Ranking antibody variants against SecA

An arginine flanked by a leucine and an aspartate marks the point where a strand turns into a loop in this target, a sequence from the preprotein translocase subunit SecA of Bacillales. The binder was an antibody Fv, and each variant was compared with the parent, meaning the best design up to that point. All structures came from models, and all effects on binding were computed from those models rather than measured.

Target sequence: MFAVHFMEKNMVILTQVLRDIPSIDDDLKIKGRKGKVINVQETEENGIQVQVEFEKVVDKSKTSVKDLGKKKRK

Starting design: VH: EVQLVQSGAEVKKPGASVKVSCKASGYFSTNDAIHWVRQAPGQGLEWIGGIFPNEALEFYRRKFQGRVTMTADTSTSTVYMELSSLRSEDTAVYYCARENTLWPLLEYWGQGTLVTVSS VL: DVQVTQSPSSLSASVGDRVTITCRSSESLLSSNGKNYLSWYLHKPGKAPQLLIYEASTRRSGVPDRFSGSGSGTDFTLTISSLQPEDFATYYCQQYRFTQRTFGQGTKVEIK

The two are predicted to dock like this:
Amino acid sequence: MFAVHFMEKNMVILTQVLRDIPSIDDDLKIKGRKGKVINVQETEENGIQVQVEFEKVVDKSKTSVKDLGKKKRK
Amino acid sequence: EVQLVQSGAEVKKPGASVKVSCKASGYFSTNDAIHWVRQAPGQGLEWIGGIFPNEALEFYRRKFQGRVTMTADTSTSTVYMELSSLRSEDTAVYYCARENTLWPLLEYWGQGTLVTVSS
Amino acid sequence: DVQVTQSPSSLSASVGDRVTITCRSSESLLSSNGKNYLSWYLHKPGKAPQLLIYEASTRRSGVPDRFSGSGSGTDFTLTISSLQPEDFATYYCQQYRFTQRTFGQGTKVEIK
């Protein structure tokens, strides 16, 4: 049994006890977010750190209304 | 006693979707998972994916990632598997199976659901 | 992806025969904790698969002593020491060391 820490960048977003080891390129979802395993590192005390890269949201308005989005920041 | 009861057989046309349910009688522990396994006629067993309902954590066999969605309703102890863009090769018996937290094994299985994809 | 390959694909046997089925993995199933994450299942038409052996050699509770598993790393064997009428079925090995779980193609054990 391993304590598996799923991480986005440097933040743990989920810790789950697993019997099997995730591998680089595994497809997964965490709380509805699609992602891919990009790194797996065993730590001491039966821990595993799993880095996940989540799918990016495409924002078509980003290039044309970049700073006119000031109302979205309010 | 743990039982997994699946929804009934389905007949679908190519291009459609199917959603199979798997209801657990009894209690899910925090780390129990439901896996989906299928068997096409004359073929072996094939793992499709697995879901940890309490954590909303899902793993998919890579060849199915774009076509399979698993969801869970913990209030009814029911897990669903939806397979989209059906092809004739998807004709199979679909099983759900429970992974026990103490034993990393598919110990309890549903009765199976036949999905037939035909013109 | 880790592939597991069974041999033979089928065999014919009589009640009382000793049956041996092999399973070979493309990657080691021996984990850093010293355990081999390979299981064996029995499957009969119209019924759900049944777990027989896990961790390569541990029988599930209630599985008869005639079933035994052995092997380590990449090479594994299921042995049925004296085949019974209820043992005619298809047998599958499965690796569960990695999240992408994979089954062998199956070995059908038929009445001679």
């Amino acid at each position: 049994m391993f304590a598996v820490h799923f991480m986005e960048k440097n933040m743990v977003i989920l810790t789950q006890v697993l019997r099997d080891i995730p591998s680089i390129d595994d497809d997964l979802k965490i709380k509805g977010r699609k992602g891919k395993v990009i790194n797996v590192q065993e730590t001491e005390e039966n821990g595993i750190q799993v880095q996940v890269e989540f799918e990016k949201v495409v924002d078509k308005s980003k290039t044309s209304v970049k700073d006119l989005g000031k109302k979205k920041r309010k | 006693e743990v039982q997994l009861v699946q929804s009934g057989a389905e007949v679908k046309k190519p291009g459609a979707s199917v959603k199979v349910s798997c209801k657990a009688s009894g209690y899910f522990s925090t780390n129990d998972a439901i896996h989906w396994v299928r068997q096409a006629p004359g073929q072996g067993l094939e793992w499709i994916g697995g879901i940890f309902p309490n954590e909303a954590l899902e793993f998919y066999r890579r060849k199915f990632q774009g076509r399979v969605t698993m969801t869970a309703d913990t209030s009814t102890s029911t897990v669903y598997m939806e397979l989209s863009s059906l092809r004739s090769e998807d004709t199979a018996v679909y099983y759900c199976a429970r992974e026990n937290t103490l034993w990393p094994l598919l110990e309890y299985w549903g009765q199976g659901t036949l999905v037939t994809v035909s013109s | 992806d880790v592939q597991v390959t069974q041999s033979p694909s089928s065999l014919s046997a009589s009640v009382g025969d000793r049956v041996t089925i092999t399973c070979r993995s493309s990657e080691s199933l021996l984990s850093s904790n010293g355990k081999n994450y390979l299981s064996w299942y029995l499957h009969k038409p119209g019924k759900a698969p049944q777990l027989l052996i896990y961790e390569a050699s541990t029988r599930r509770s209630g599985v008869p002593d005639r079933f035994s598993g052995s092997g380590s790393g990449t090479d594994f064997t299921l042995t049925i020491s004296s085949l019974q009428p209820e043992d005619f079925a298809t047998y599958y090995c499965q690796q569960y060391r990695f999240t992408q779980r994979t089954f062998g193609q199956g070995t059908k054990v038929e009445i001679k």

Numbering runs sequentially along each chain, with no antibody scheme. Binder residues are marked VH or VL, and unmarked residues belong to the target.

The first variant, VH L57W in CDR-H2, was predicted to bind worse than the starting design. Neither could be placed reliably on the target, so no contact explained the cost of trading leucine for a bulky indole.

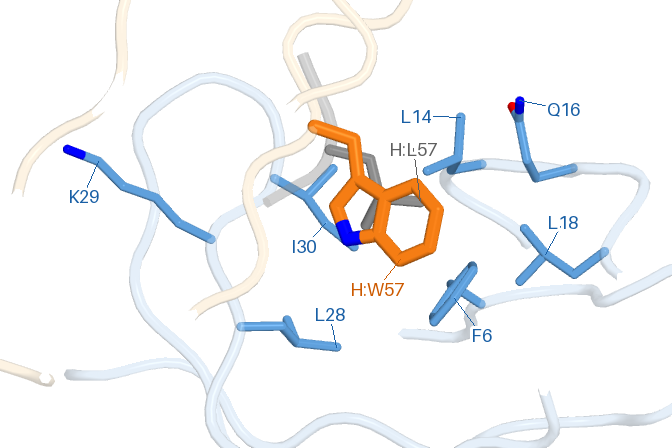
VH L57W near F6, L14, Q16 and I30, with the old side chain in gray, the new one in orange and target residues in blue. Dashes in these pictures mark polar contacts in a single prediction; the text goes by what most predictions agree on, which may be fewer bonds.

VH P104H, in CDR-H3, was predicted to be tolerated, with no real change. Histidine replaced a rigid proline with a polar ring, but the binding mode stayed uncertain and the parent was kept.

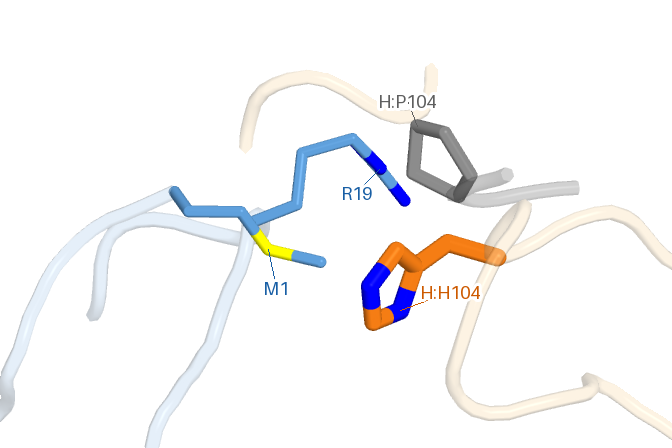
VH P104H beside target M1 and R19.

Pairing VH F59K in CDR-H2 with VL R97K in CDR-L3 left predicted affinity about the same. One edit exchanged an aromatic ring for a charge, and the other conserved a charge. Without a dependable pose, neither could be interpreted further, and neither was retained.

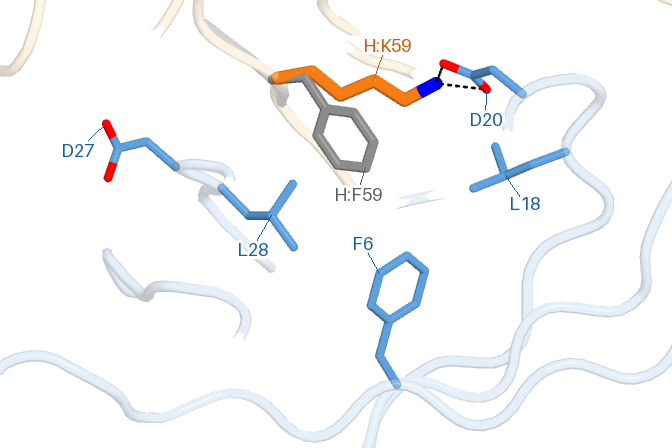
VH F59K with target F6, L18, D20, D27 and L28.

The double edit VH W103D and VH P104E underperformed in silico. It put adjacent acids into CDR-H3, but the complex remained poorly defined, and the loss could not be assigned to either edit.

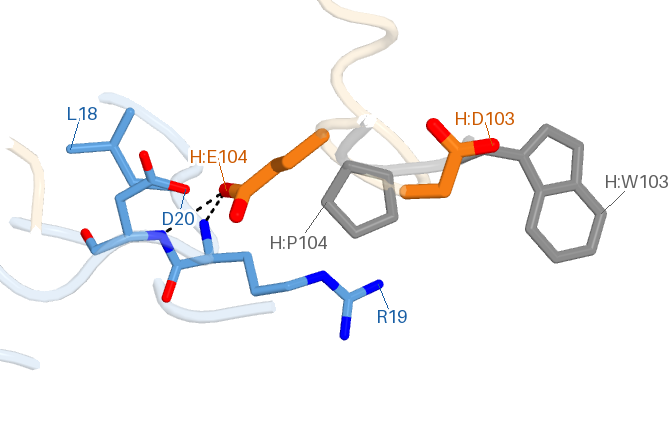
VH W103D and VH P104E near target L18, R19 and D20.

With VH L57F, predicted affinity decreased. Phenylalanine is smaller than tryptophan, yet it too yielded no reliable pose, hinting that aromatic rings suited this position poorly.

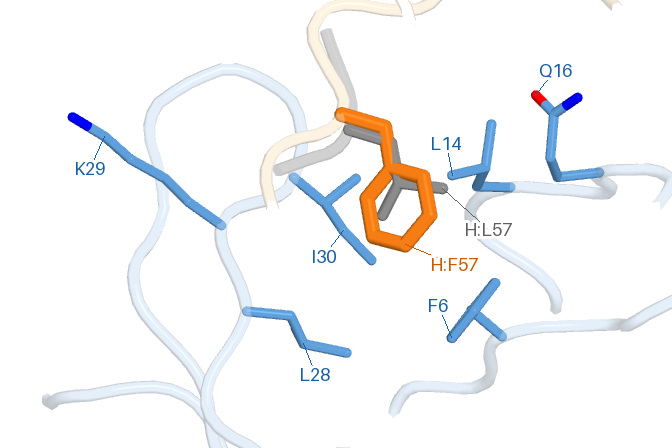
VH L57F among target F6, L14, Q16 and I30.

VH L57D was expected to hurt as well. Aspartate is close to leucine in shape but carries a charge, so lost hydrophobicity was a possible cause, though the models were too uncertain to show it.

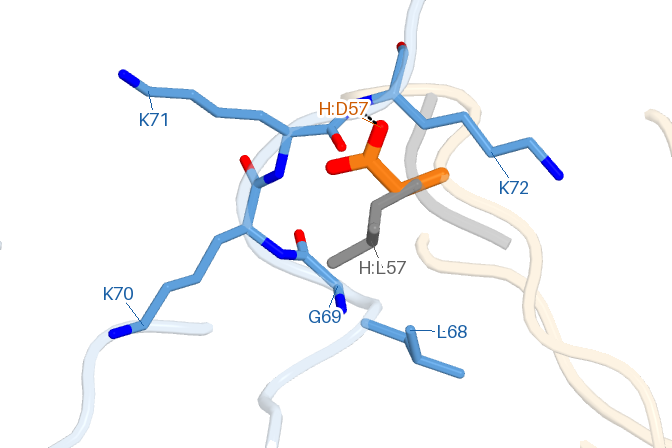
VH L57D near target L68 through K72, with the old binder laid onto the new pose.

VL S31L, in CDR-L1, was predicted to bind better and became the parent. The antibody now took a well-defined position, with the new leucine resting against F2 and I21. A small, polar serine offers little to such greasy side chains, and leucine plausibly supplied an anchor there.

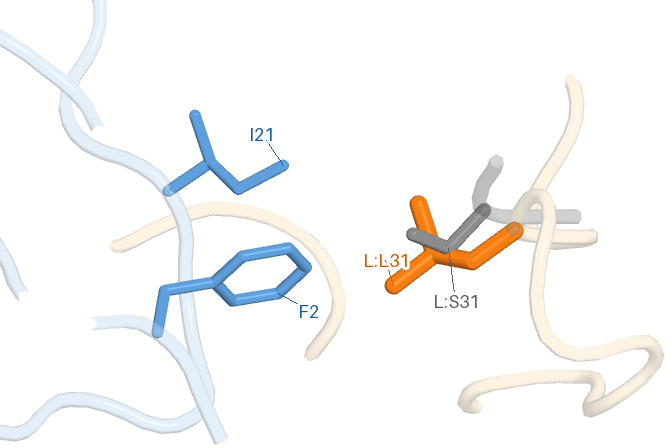
VL S31L beside target F2 and I21.

On this parent, VH L57M lowered predicted affinity. The leucine had nestled against F6, L14 and Q16, whereas with methionine the pose became uncertain again. Since aromatic, acidic and flexible hydrophobic replacements had all fallen short, the site appeared to prefer a side chain that was both nonpolar and compactly branched.

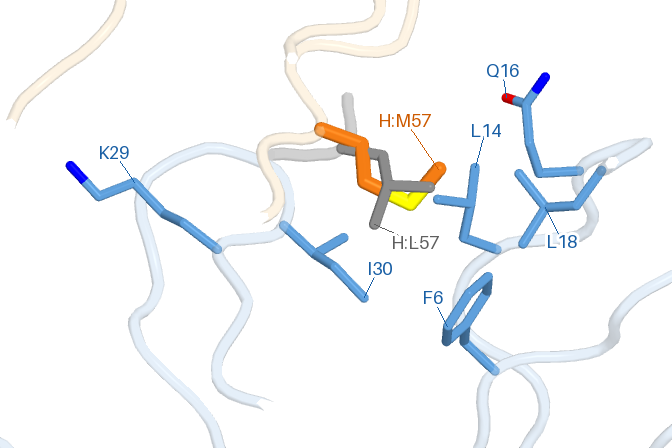
VH L57M among target F6, L14, Q16 and I30.

Together, VH A56E in CDR-H2 and VH L105D in CDR-H3 outperformed the parent in silico, and both were carried forward. VH E56 kept the alanine's backbone hydrogen bond to K31 and also lay against that lysine, a reasonable neighbor for an acid. VH L105 had made no steady contact, while the aspartate just grazed R19.

Elsewhere, VH N31 and VH E55 gained contacts with Q16, VL Y37 met R19 as VH P104 left it, and VL T99 lost a hydrogen bond to D20. Placing acids near basic target residues may have helped, but the shares of the two edits could not be separated.

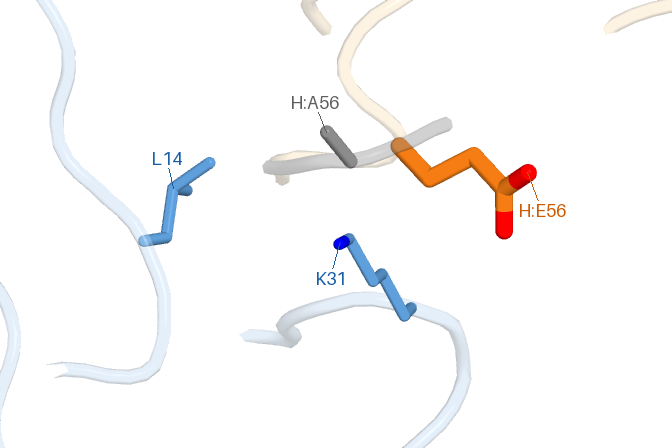
VH A56E with target L14 and K31.

VL T99Y, in CDR-L3, was predicted to be damaging. Tyrosine preserved the backbone pairing with I21 and leaned on L18 and D20, but it gave up the threonine's additional hydrogen bond to the I21 backbone. Contacts around Q16 also shifted, and VL Y37 left R19. A short side chain with its hydroxyl near the main chain probably fitted this loop better.

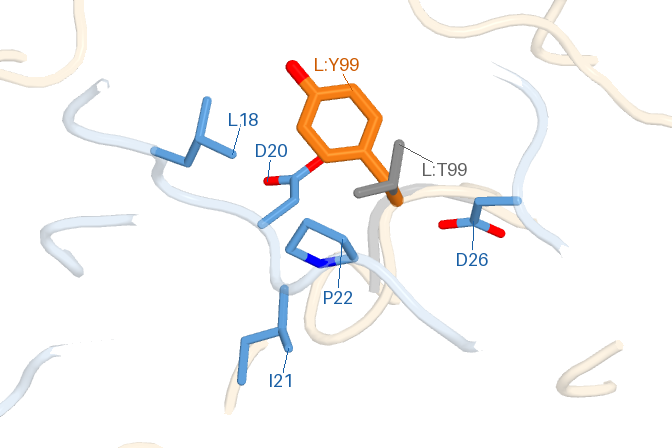
VL T99Y near target L18, D20, I21 and P22.

VH W103D, made alone, produced a large increase in predicted affinity and joined the parent. Local contacts did not explain this: the tryptophan had formed a backbone hydrogen bond to R19, and the aspartate had no steady partner. Other residues rearranged, with new hydrogen bonds from VH T30 to Q16, VH E55 to K31 and VH T101 to the V17 backbone, while the losses included bonds from VH N100 to R19 and VL T99 to I21.

Removing the bulky ring may have let CDR-H3 settle differently. The same edit had underperformed alongside VH P104E, but on an earlier parent, so either the partner edit or the background could have made the difference.

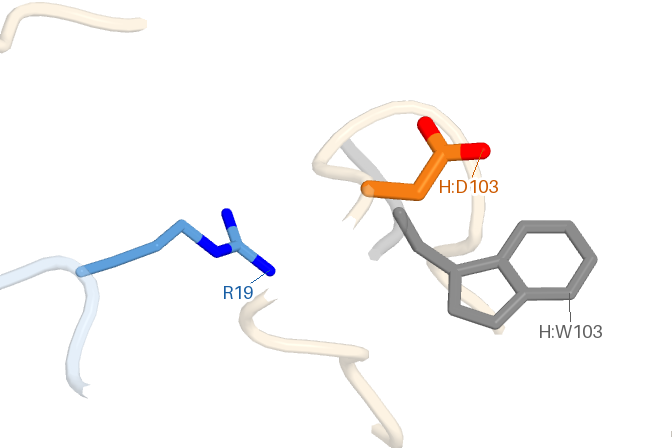
VH W103D and target R19.

The CDR-H3 edit VH L102I made no appreciable difference to predicted binding, and the parent stayed. Both isomers lay against M1 and V17, suggesting that either branching pattern could cover this hydrophobic patch. The contacts of VH N31 with Q16 and VL Y37 with R19 disappeared at no evident cost.

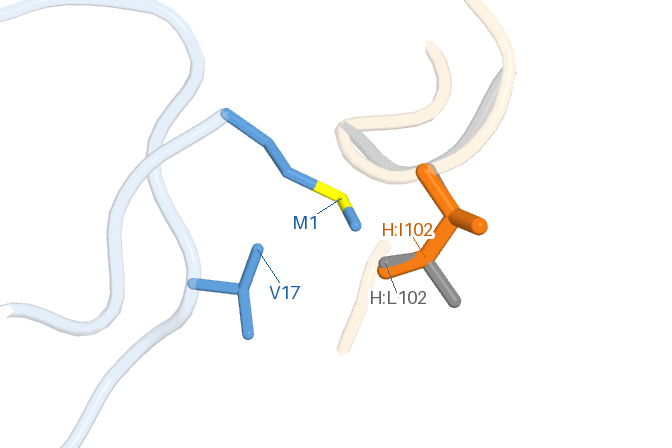
VH L102I beside target M1 and V17.

VH E55I, in CDR-H2, was neutral in silico and was not adopted. Isoleucine still touched L14 and added Q16, but the backbone hydrogen bond to K31 was gone. VH F52 and VH L57 drew away from Q16, while other residues gained contacts with L18, I21 and D26, so gains and losses may have canceled.

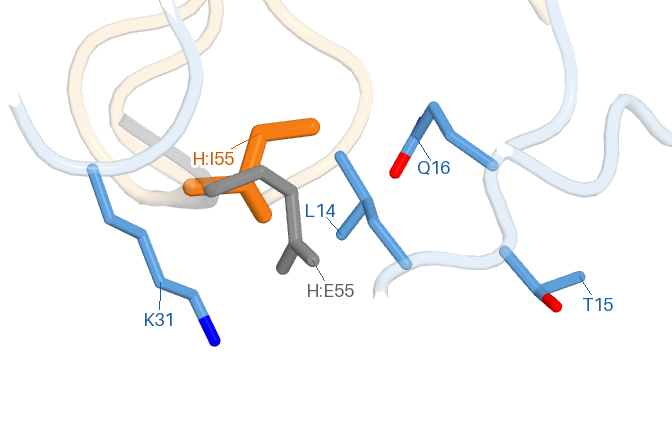
VH E55I with target L14, T15, Q16 and K31.

Predicted affinity fell when VH F52M in CDR-H2 was combined with VH T101E in CDR-H3. Methionine kept the phenylalanine's contact with Q16 but lost L18. Glutamate formed a salt bridge with R19 and a hydrogen bond to its backbone, yet surrendered the threonine's bond to the V17 backbone and its contact with L18. Uncovering L18 may have outweighed the new charge pair, although neither edit was tested alone.

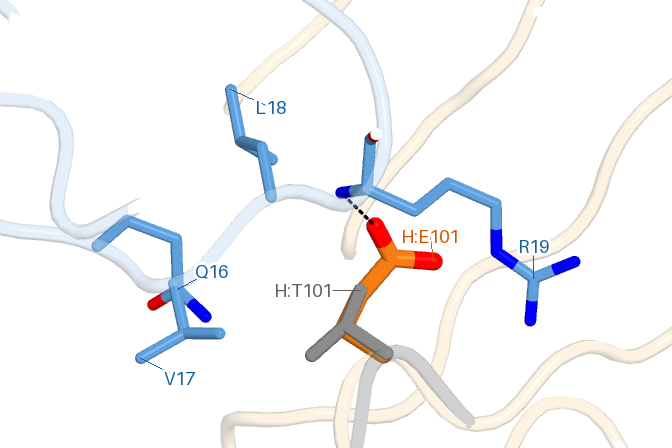
VH T101E along target Q16, V17, L18 and R19.

VH E55V was predicted to bind about as well as the parent, which was kept. Valine only brushed L14, Q16 and K31, where glutamate had rested on L14 and bonded to K31 through its backbone. With glutamate, isoleucine and valine ranking alike, this side chain seemed to matter little.

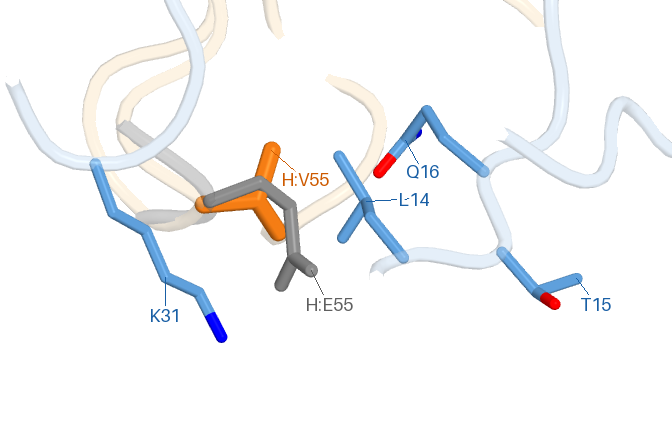
VH E55V near target L14, T15, Q16 and K31.

A variant carrying VH P104W and VL R97K was predicted to bind far worse. The edited residues gave no clear reason, since tryptophan kept the proline's contact with R19 and reached M1, while lysine kept the backbone bond to I21 and also pressed against it. Farther away, VH T30 and VH N31 lost their hydrogen bonds to Q16 as other contacts formed. The large ring may have shifted the antibody, but the pairing left the blame unresolved.

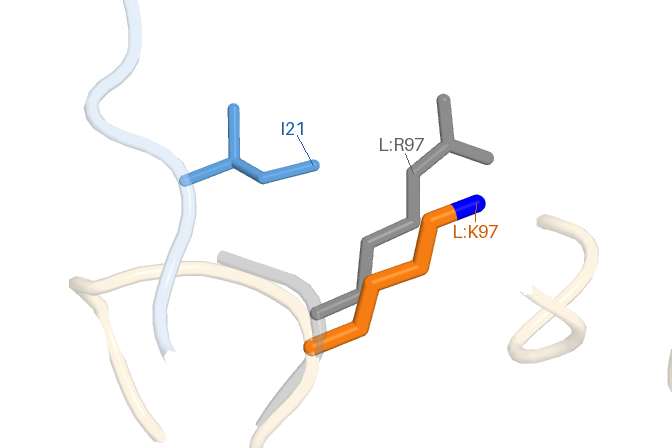
VL R97K beside target I21.

The best design overall carried VL S31L, VH A56E, VH W103D and VH L105D. It was predicted to bind far better than the start, with a confidently modelled interface.

Final design: VH: EVQLVQSGAEVKKPGASVKVSCKASGYFSTNDAIHWVRQAPGQGLEWIGGIFPNEELEFYRRKFQGRVTMTADTSTSTVYMELSSLRSEDTAVYYCARENTLDPDLEYWGQGTLVTVSS VL: DVQVTQSPSSLSASVGDRVTITCRSSESLLLSNGKNYLSWYLHKPGKAPQLLIYEASTRRSGVPDRFSGSGSGTDFTLTISSLQPEDFATYYCQQYRFTQRTFGQGTKVEIK

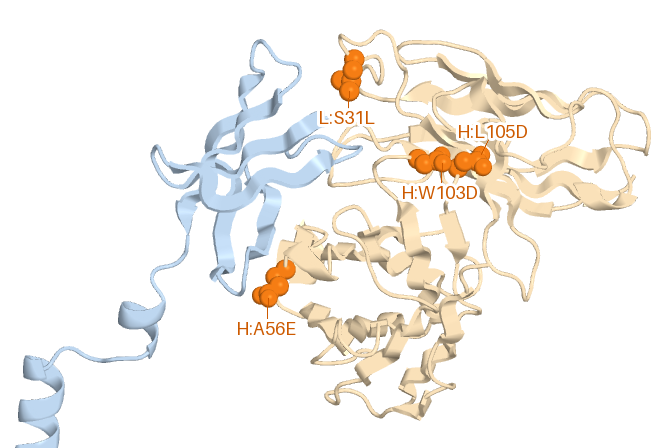
The whole final complex, with the target in pale blue, the binder in pale orange and side chains that differ from the start as orange spheres.

The predictions favored a binder that covered this target's hydrophobic patches with well-fitted nonpolar side chains. That meant leucine at VL 31 against F2 and I21, leucine at VH 57 among F6, L14, Q16 and I30, and leucine or isoleucine at VH 102 against M1 and V17. In the final model, VH F52 covered Q16 and L18, and VH F59 met F6, P22 and L28.

Polar contacts framed those patches. VH E56, VH E58 and VH Y60 paired backbone to backbone with K31, K29 and D27, as VL R97 and VL T99 did with I21. Salt bridges joined VH E99 to R19, VL R101 to D20 and VH R62 to D26, though no edit tested them.

The predictions also favored aspartate over tryptophan at VH 103, acids at VH 56 and VH 105 as a pair, and threonine at VL 99, while leaving latitude at VH 55. They argued against replacing VH L57, putting tyrosine at VL 99 or trading coverage of L18 for a salt bridge, and, less certainly, against glutamate or tryptophan at VH 104.